# Side-chain changes at a minibinder interface with NADPH azoreductase

This site on NADPH azoreductase posed a mixed chemical problem. Its aliphatic and aromatic side chains lay among arginines, aspartates and a lysine, so a binder had to cover nonpolar surface while accommodating the charges beside it. All structures and binding effects described here were computed, and none was measured.

Target sequence: MTYSILAISGSLSVGSHNTALLRTAQRLGTDLDIEIYEGLRDIPPYDLDFDDPYRRPAVVTELRRRITEADGLLIATPEFNHSMPGVLKNAIDWVSTDWAEVEGRPLLRKPIAIMGASPSRFGSVRAQLALRQVLLQTRSDVVVKPQVIIDNAHERFDDDGNPTDRTTVDLLANLLTALADKIDRAHRPQPVG

Starting minibinder, 82 residues: GELTVDEALDRVIDILPKQPGREGNIDLDYDDYLAAQAEFPNLSQDEIIARVLARGILASPDFDNEEDEEILNSILDQIEGR

This is the structural model for those sequences.
């Protein structure tokens, strides 16, 4: 059985190394069906006045559905101002709200792996810390180890977006294994006693 | 002398061990980060990051550099208010 993964890049840039990480994950994840979400740019600013199942924008309803149906999420984020990009946080704001009496909570106990790349020495570490804090509040099930924090990203990918170093490939493969293991545990009945 | 938080973090990052699978990557243990944040609630995020990284380097069985060890311990003493 192959698990379905919805992958989200926090960068809108066509040439983003975070998108390159997601494409690399697609090639490495033989036990995972990884689909990259293309709609992040289209999500309007979060607006509490429109955050209900009947008034919310169709793009938000679709994203909530896709997250609910996915076995897990894979999020690649750059670091902007020590944090995740606003567009990524905005999407989380729309999909995290609790309408359990009408619909499910898409992020509740959702298995999530996070990663990121940056041209700087920090490799998006602070963006990932910010994202982990947000995902604690959404009560998502985030992979803790390994961490995939890719520094000096311009040196680690070729012009076609392929990793040029074994370190990036190994870290990513280990992260995907950890995500798959987390999904396995989420689907297994707990032994009695 | 005393380092700014930014300088301390840069020094810790410069010392990070190079290993197969780790070259040029920050390895920040998140459980250690949460524990340090709880123990030192008045430290900034970058101070917590620097502390966790420094302790991780010092605890590594492959780490063996007396000059870097002295630098990391000095940074930890400064961050922890010693």
């Amino acid at each position: 059985m192959t698990y379905s993964i919805l992958a989200i890049s926090g960068s809108l840039s066509v040439g983003s190394h975070n998108t390159a990480l997601l494409r690399t994950a697609q090639r490495l994840g033989t036990d995972l069906d990884i689909e990259i979400y293309e709609g992040l740019r289209d999500i309007p600013p979060y607006d509490l006045d429109f955050d209900d199942p009947y008034r919310r924008p169709a793009v938000v309803t679709e994203l909530r559905r896709r997250i609910t149906e996915a076995d897990g999420l894979l999020i690649a984020t750059p670091e902007f101002n020590h944090s995740m990009p606003g567009v990524l946080k905005n999407a989380i704001d729309w999909v995290s709200t609790d309408w359990a009496e009408v619909e499910g909570r898409p992020l509740l106990r959702k298995p999530i792996a996070i990663m990121g790349a940056s041209p700087s020495r920090f490799g998006s570490v602070r963006a990932q810390l910010a994202l982990r804090q947000v995902l604690l509040q959404t009560r998502s099930d985030v992979v803790v180890k390994p961490q995939v924090i890719i520094d000096n990203a311009h040196e680690r990918f070729d012009d076609d977006g392929n990793p040029t170093d074994r370190t990036t490939v190994d870290l990513l493969a280990n992260l995907l294994t950890a995500l798959a293991d987390k999904i396995d545990r989420a689907h297994r009945p707990q032994p009695v006693g | 002398g005393e380092l700014t938080v930014d300088e301390a973090l840069d020094r810790v990052i410069d010392i990070l061990p190079k290993q197969p699978g780790r070259e040029g990557n920050i390895d920040l243990d998140y459980d250690d980060y949460l524990a340090a944040q709880a123990e030192f609630p008045n430290l900034s995020q970058d101070e917590i990051i620097a502390r966790v990284l420094a302790r991780g380097i010092l605890a590594s069985p492959d780490f063996d550099n007396e000059e870097d060890e002295e630098i990391l311990n000095s940074i930890l003493d400064q961050i922890e208010g010693r």

In the starting model, binder Leu9 and Ile13 of helix 1 rested against target Phe122. A binder loop placed Ile26 and Leu28 across target Phe122, Val125, Leu129 and Ile149. Binder Tyr30 and Tyr33 of helix 2, with Gln45 and Ile49 of helix 3, surrounded target Leu129. Salt bridges joined binder Asp14, Asp29 and Asp46 to target Arg121, Lys145 and Arg126, respectively.

Each step was made on, and compared with, the best design so far, called the reference. All changes were in the binder, and every residue numbered above 120 belongs to the target.

## The binder loop and its flanking helices

Step 1, N25I/A54I, was predicted to make little difference to binding. Asn25 had touched target Leu171, and Ile25 reached Thr167 as well, while the backbone of binder Gly21 gained a hydrogen bond to Thr167. Position 54 had no stable target contact in either form. The added contacts brought no evident benefit, and the starting design remained the reference.

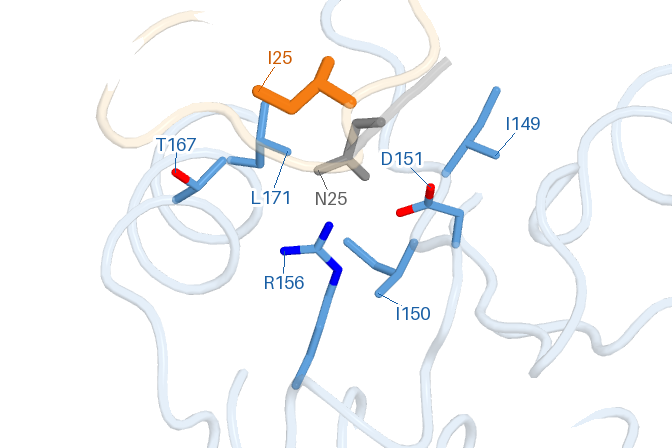
N25I near target Arg156, Thr167 and Leu171, with the old side chain in gray, the new one in orange and target residues in blue. The close-ups each come from a single predicted structure, whose polar contacts are dashed; the description keeps to bonds found in a majority of the models.

When I13V/Y33V was made in step 2, predicted binding stayed about level. Val13 kept the contact with target Phe122 and added Arg121, Val33 still met Leu129, and binder Asp46 now packed against Arg126. The smaller pair was apparently tolerated, but it was not retained.

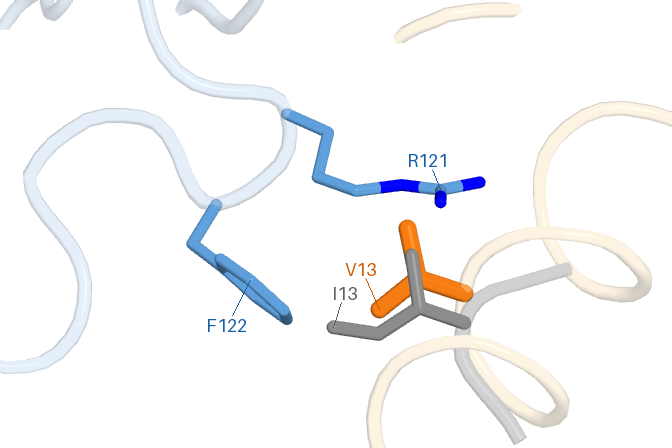
I13V beside target Arg121 and Phe122.

Step 3 tried Y30W/D31T, and binding held steady in the model. The larger indole preserved the contacts of Tyr30 with target Leu129 and Arg132 and extended to Leu136. Thr31 lost the marginal contact that Asp31 had made with Val144. Wider coverage gave the pair no net advantage, and the reference stood.

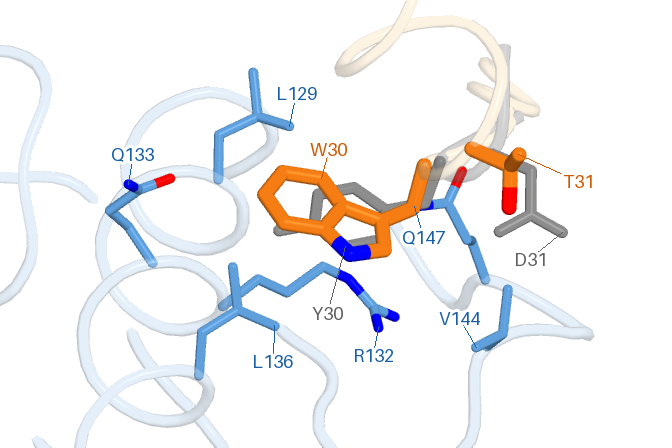
Y30W/D31T with target Leu129, Arg132, Leu136 and Val144.

Carrying E23D in step 4, the modelled complex appeared about as stable as the reference. A backbone hydrogen bond between Glu23 and target Arg156 gave way to a glancing contact. Shortening the acid seemed to cost little in this setting, and the change was set aside.

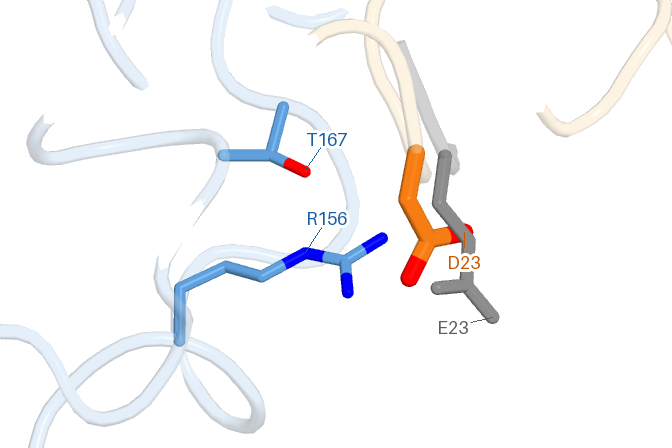
E23D near target Arg156 and Thr167.

Step 5, N25I/I26L, was a predicted improvement and became the reference. Position 25 moved its packing from target Leu171 to Thr167, while Leu26 met the same Phe122, Val125 and Ile149 as its isomer had. Binder Asp10 also gained a salt bridge to Arg121. A nonpolar residue at 25 may have suited the threonine methyl group, but N25I had given no gain alongside A54I, so neither change could be credited alone.

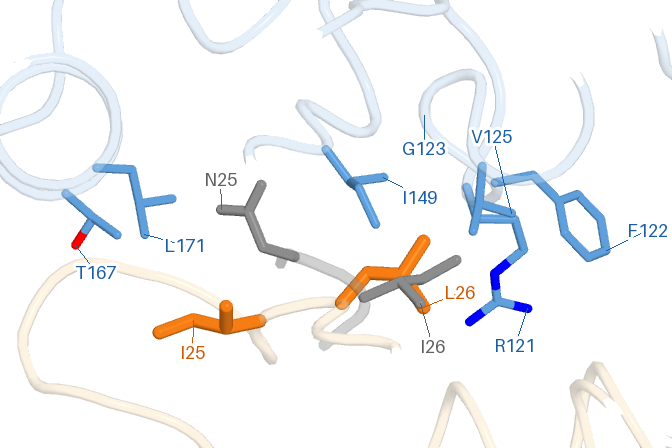
N25I/I26L among target Phe122, Val125, Ile149, Thr167 and Leu171.

## Charged margins and the surface around target Leu129

With D14N/Y30F in step 6, predicted binding went down, and the pair was dropped. Neutral Asn14 lost the salt bridge to target Arg121. The bridge from binder Asp10 also disappeared, as did the contact of binder Gln45 with Leu129. Phe30 still lay against Leu129 and Arg132, which made lost charge pairing a plausible cause, although removal of the tyrosine hydroxyl could also have mattered.

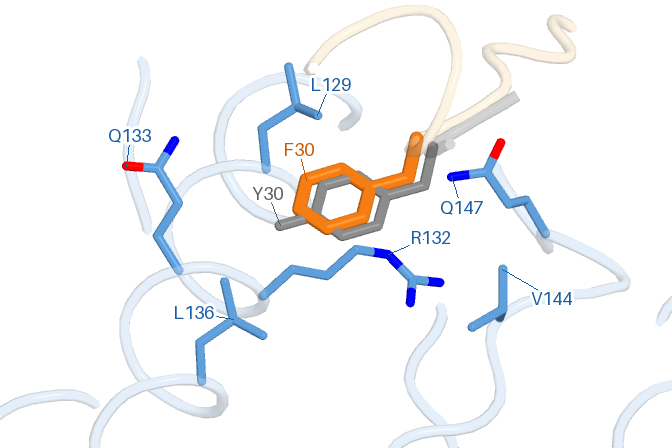
Y30F beside target Leu129, Arg132 and Leu136.

Step 7 tried R22S, and modelled binding fell. Arg22 had formed a salt bridge with target Asp165 and leaned on Thr167, though it also sat near the like charge of Arg156. Serine only grazed Thr167. The lost interactions probably outweighed both the relief of repulsion and a new contact between binder Ile25 and Arg156, and Arg22 was kept.

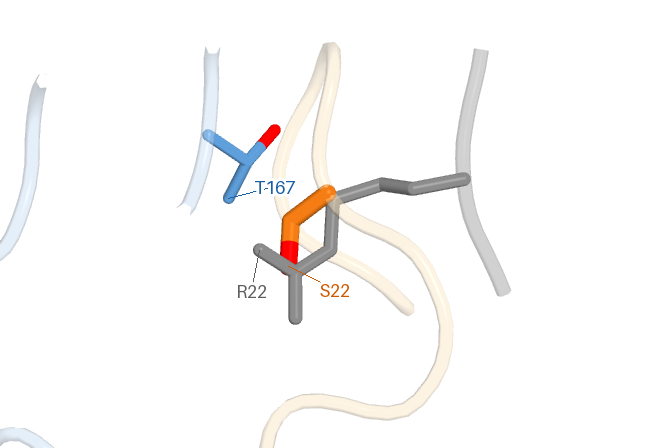
R22S near target Thr167, with the old binder superimposed on the new pose.

With Y33M in step 8, the complex was predicted to be far less stable than the reference. Tyr33 had rested on target Leu129, but the methionine variant could not be placed reliably, so its contacts offered no explanation. Valine had been tolerated here in step 2, which argued against a simple need for a ring. Tyr33 stayed.

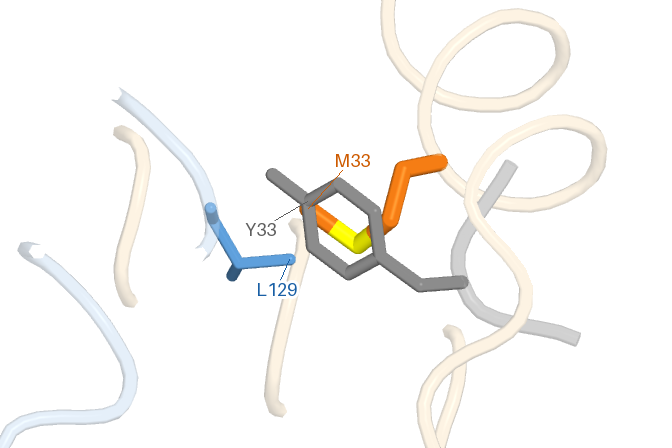
Y33M beside target Leu129.

## Target Phe122 and the strand at Ile149

Step 9, I13F, gave a predicted gain and was carried forward. Like Ile13 in the reference, Phe13 lay against target Arg121 and Phe122, and it added a backbone hydrogen bond to Arg121. The broad ring may have fitted the aromatic and arginine surfaces more closely. The gain came despite the loss of the salt bridges from binder Asp10 and Arg22, although Arg22 also moved clear of target Arg156.

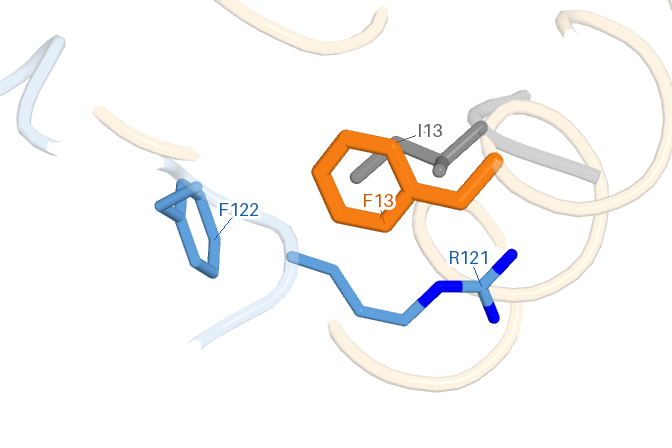
I13F beside target Arg121 and Phe122.

When E23D/L28F was made in step 10, predicted binding went up, and both changes entered the reference. Phe28 kept the contacts of leucine with target Val125 and Leu129 and reached Ile149, but lost the backbone hydrogen bond to Gln147. Asp23 remained hydrogen-bonded to Thr167 and near the like-charged Asp165, adding packing on Thr167 and a backbone hydrogen bond to Arg156. Binder Ile25, Leu26 and Asp29 lost contacts with Leu171, Val125 and Lys145, respectively. The earlier neutrality of E23D suggested that the ring spanning three aliphatic residues was important, but that test had used a different background.

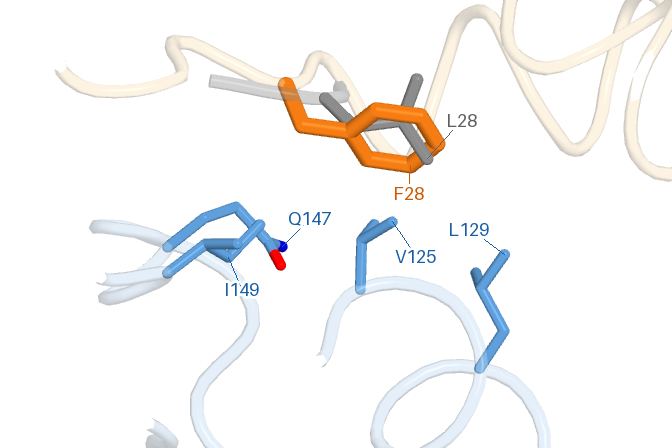
L28F among target Val125, Leu129, Gln147 and Ile149.

Step 11 tried G24A, and binding weakened in the model. Gly24 had only brushed target Asp151 and Arg156, whereas alanine packed against Arg156, and binder Ile25 and Leu26 regained Leu171 and Val125. These contacts did not explain the decline. The loop may have needed a backbone conformation more accessible to glycine, which was retained.

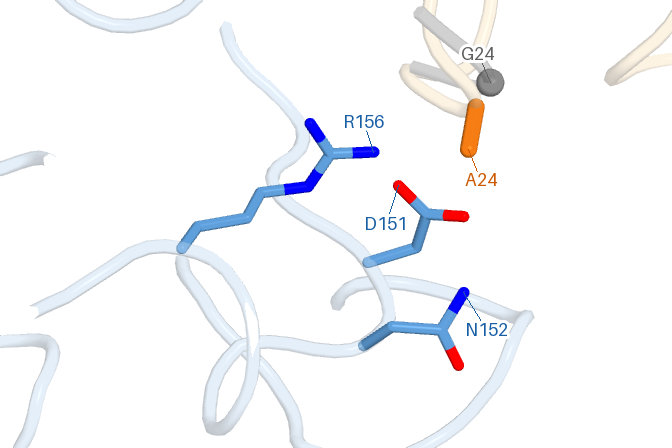
G24A near target Asp151, Asn152 and Arg156.

Carrying L26I in step 12, the modelled complex appeared more stable, and this return to the starting residue became the reference. Position 26 kept target Ile149 and exchanged Phe122 for Asp151. Binder Arg22 and Asp23 each gained a hydrogen bond to Thr167, and Asp23 packed against Asp165. With Phe13 and Phe28 now present, the β-branched side chain may have seated the loop better.

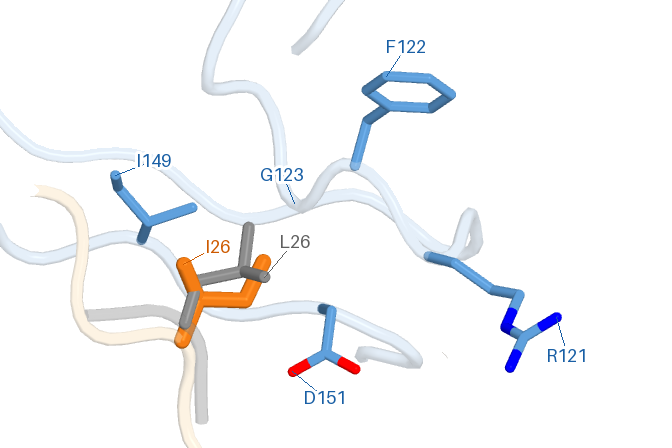
L26I among target Phe122, Ile149 and Asp151.

## Binder helix 4 and the nonpolar contact positions

Step 13, E80F, produced a large predicted impairment and was discarded. Neither residue at this helix 4 position made a lasting target contact, so the interface did not account for the result. Replacing a charge with a bulky nonpolar ring may have disturbed the binder itself.

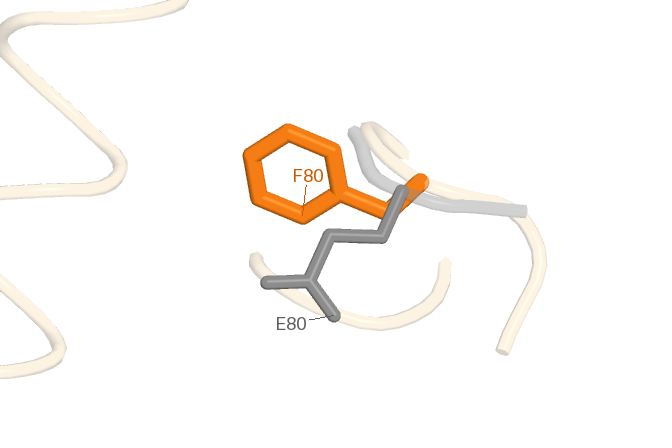
E80F, with no target residue close enough to be drawn.

With F13Y/I49L in step 14, predicted binding went down sharply, and the reference was unchanged. Tyr13 kept target Arg121 and Phe122 and added hydrogen bonds to Asp151 and Asn152, while position 49 left Arg126 and Leu129 for Val125. Binder Phe28 and Asp29 gained contacts with Gln147 and Lys145, but Arg22 and Asp23 lost their backbone hydrogen bonds to Thr167 and Arg156. Either change could have shifted the binder unfavorably, and the new polar contacts evidently did not compensate.

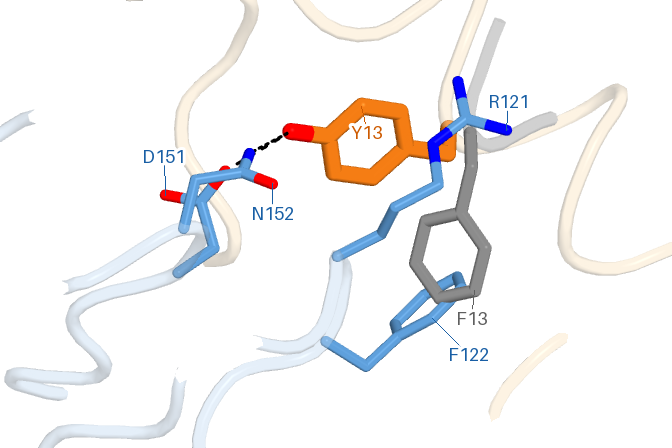
F13Y with target Arg121, Phe122, Asp151 and Asn152.

Step 15 tried I26V/Y33F, and computed binding declined. Val26 still met target Ile149 and Asp151, and Phe33 still met Leu129, so the contacts left the cause unclear. Either the reduced bulk at 26 or the missing hydroxyl at 33 may have loosened the fit. Neither change was adopted.

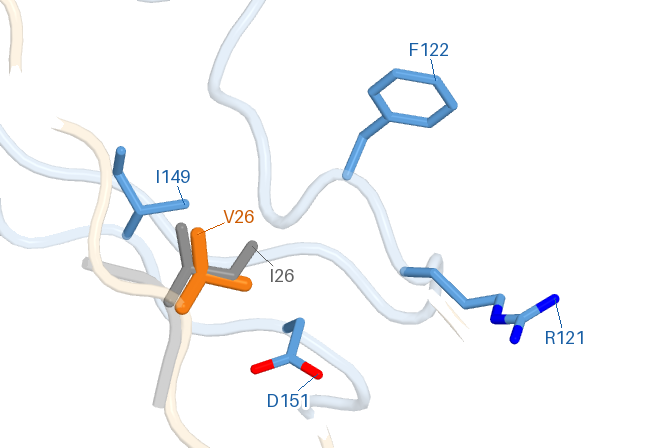
I26V near target Phe122, Ile149 and Asp151.

Carrying F13L/E80L in step 16, the modelled complex appeared less stable than the reference, which was kept. Leu13 preserved packing on target Arg121 and Phe122 and made a backbone hydrogen bond to Arg121, while binder Ile26 and Ile49 both gained Val125. Position 80 again had no stable target contact. Loss of the ring at 13 or the charge at 80 would each have agreed with earlier steps, but their effects could not be separated.

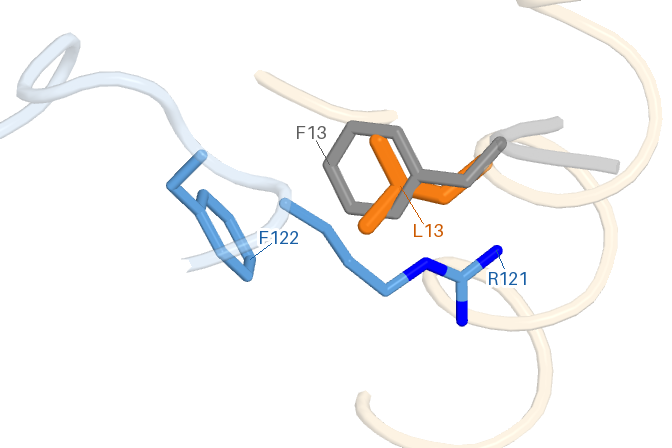
F13L beside target Arg121 and Phe122.

## The interface as a whole

The best design was the reference from step 12. It differed from the start by I13F/E23D/N25I/L28F and was predicted to bind far better, with a confidently modelled interface.

Final sequence: GELTVDEALDRVFDILPKQPGRDGIIDFDYDDYLAAQAEFPNLSQDEIIARVLARGILASPDFDNEEDEEILNSILDQIEGR

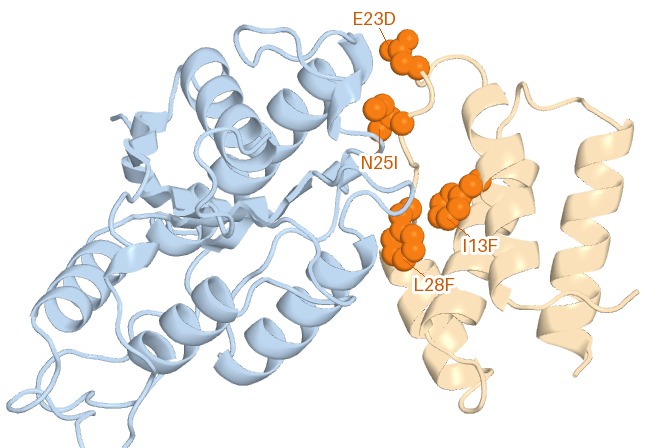
The final complex, with the target in pale blue, the binder in pale orange and side chains that differ from the start as orange spheres.

The predictions favored nonpolar coverage running from target Phe122 across Ile149 and Val125 to Leu129. On the binder, this meant Leu9 and a phenyl ring at 13 against Phe122, isoleucine at 26 against Ile149, and phenylalanine at 28 spanning the aliphatic patch. Binder Tyr30, Tyr33, Gln45 and Ile49 enclosed Leu129, beside the salt bridge from binder Asp46 to Arg126. The favored loop combined arginine at 22, a short acid at 23, glycine at 24 and an aliphatic residue at 25, which together engaged target Arg156 and Thr167 through hydrogen bonds and packing.

The predictions disfavored serine at binder position 22, alanine at 24, methionine at 33 and phenylalanine at 80. D14N/Y30F, F13Y/I49L, I26V/Y33F and F13L/E80L were disfavored as pairs, without either member being isolated. Added contacts alone were a poor guide to predicted binding, and the preferred side chain at 26 appeared to depend on its neighbors.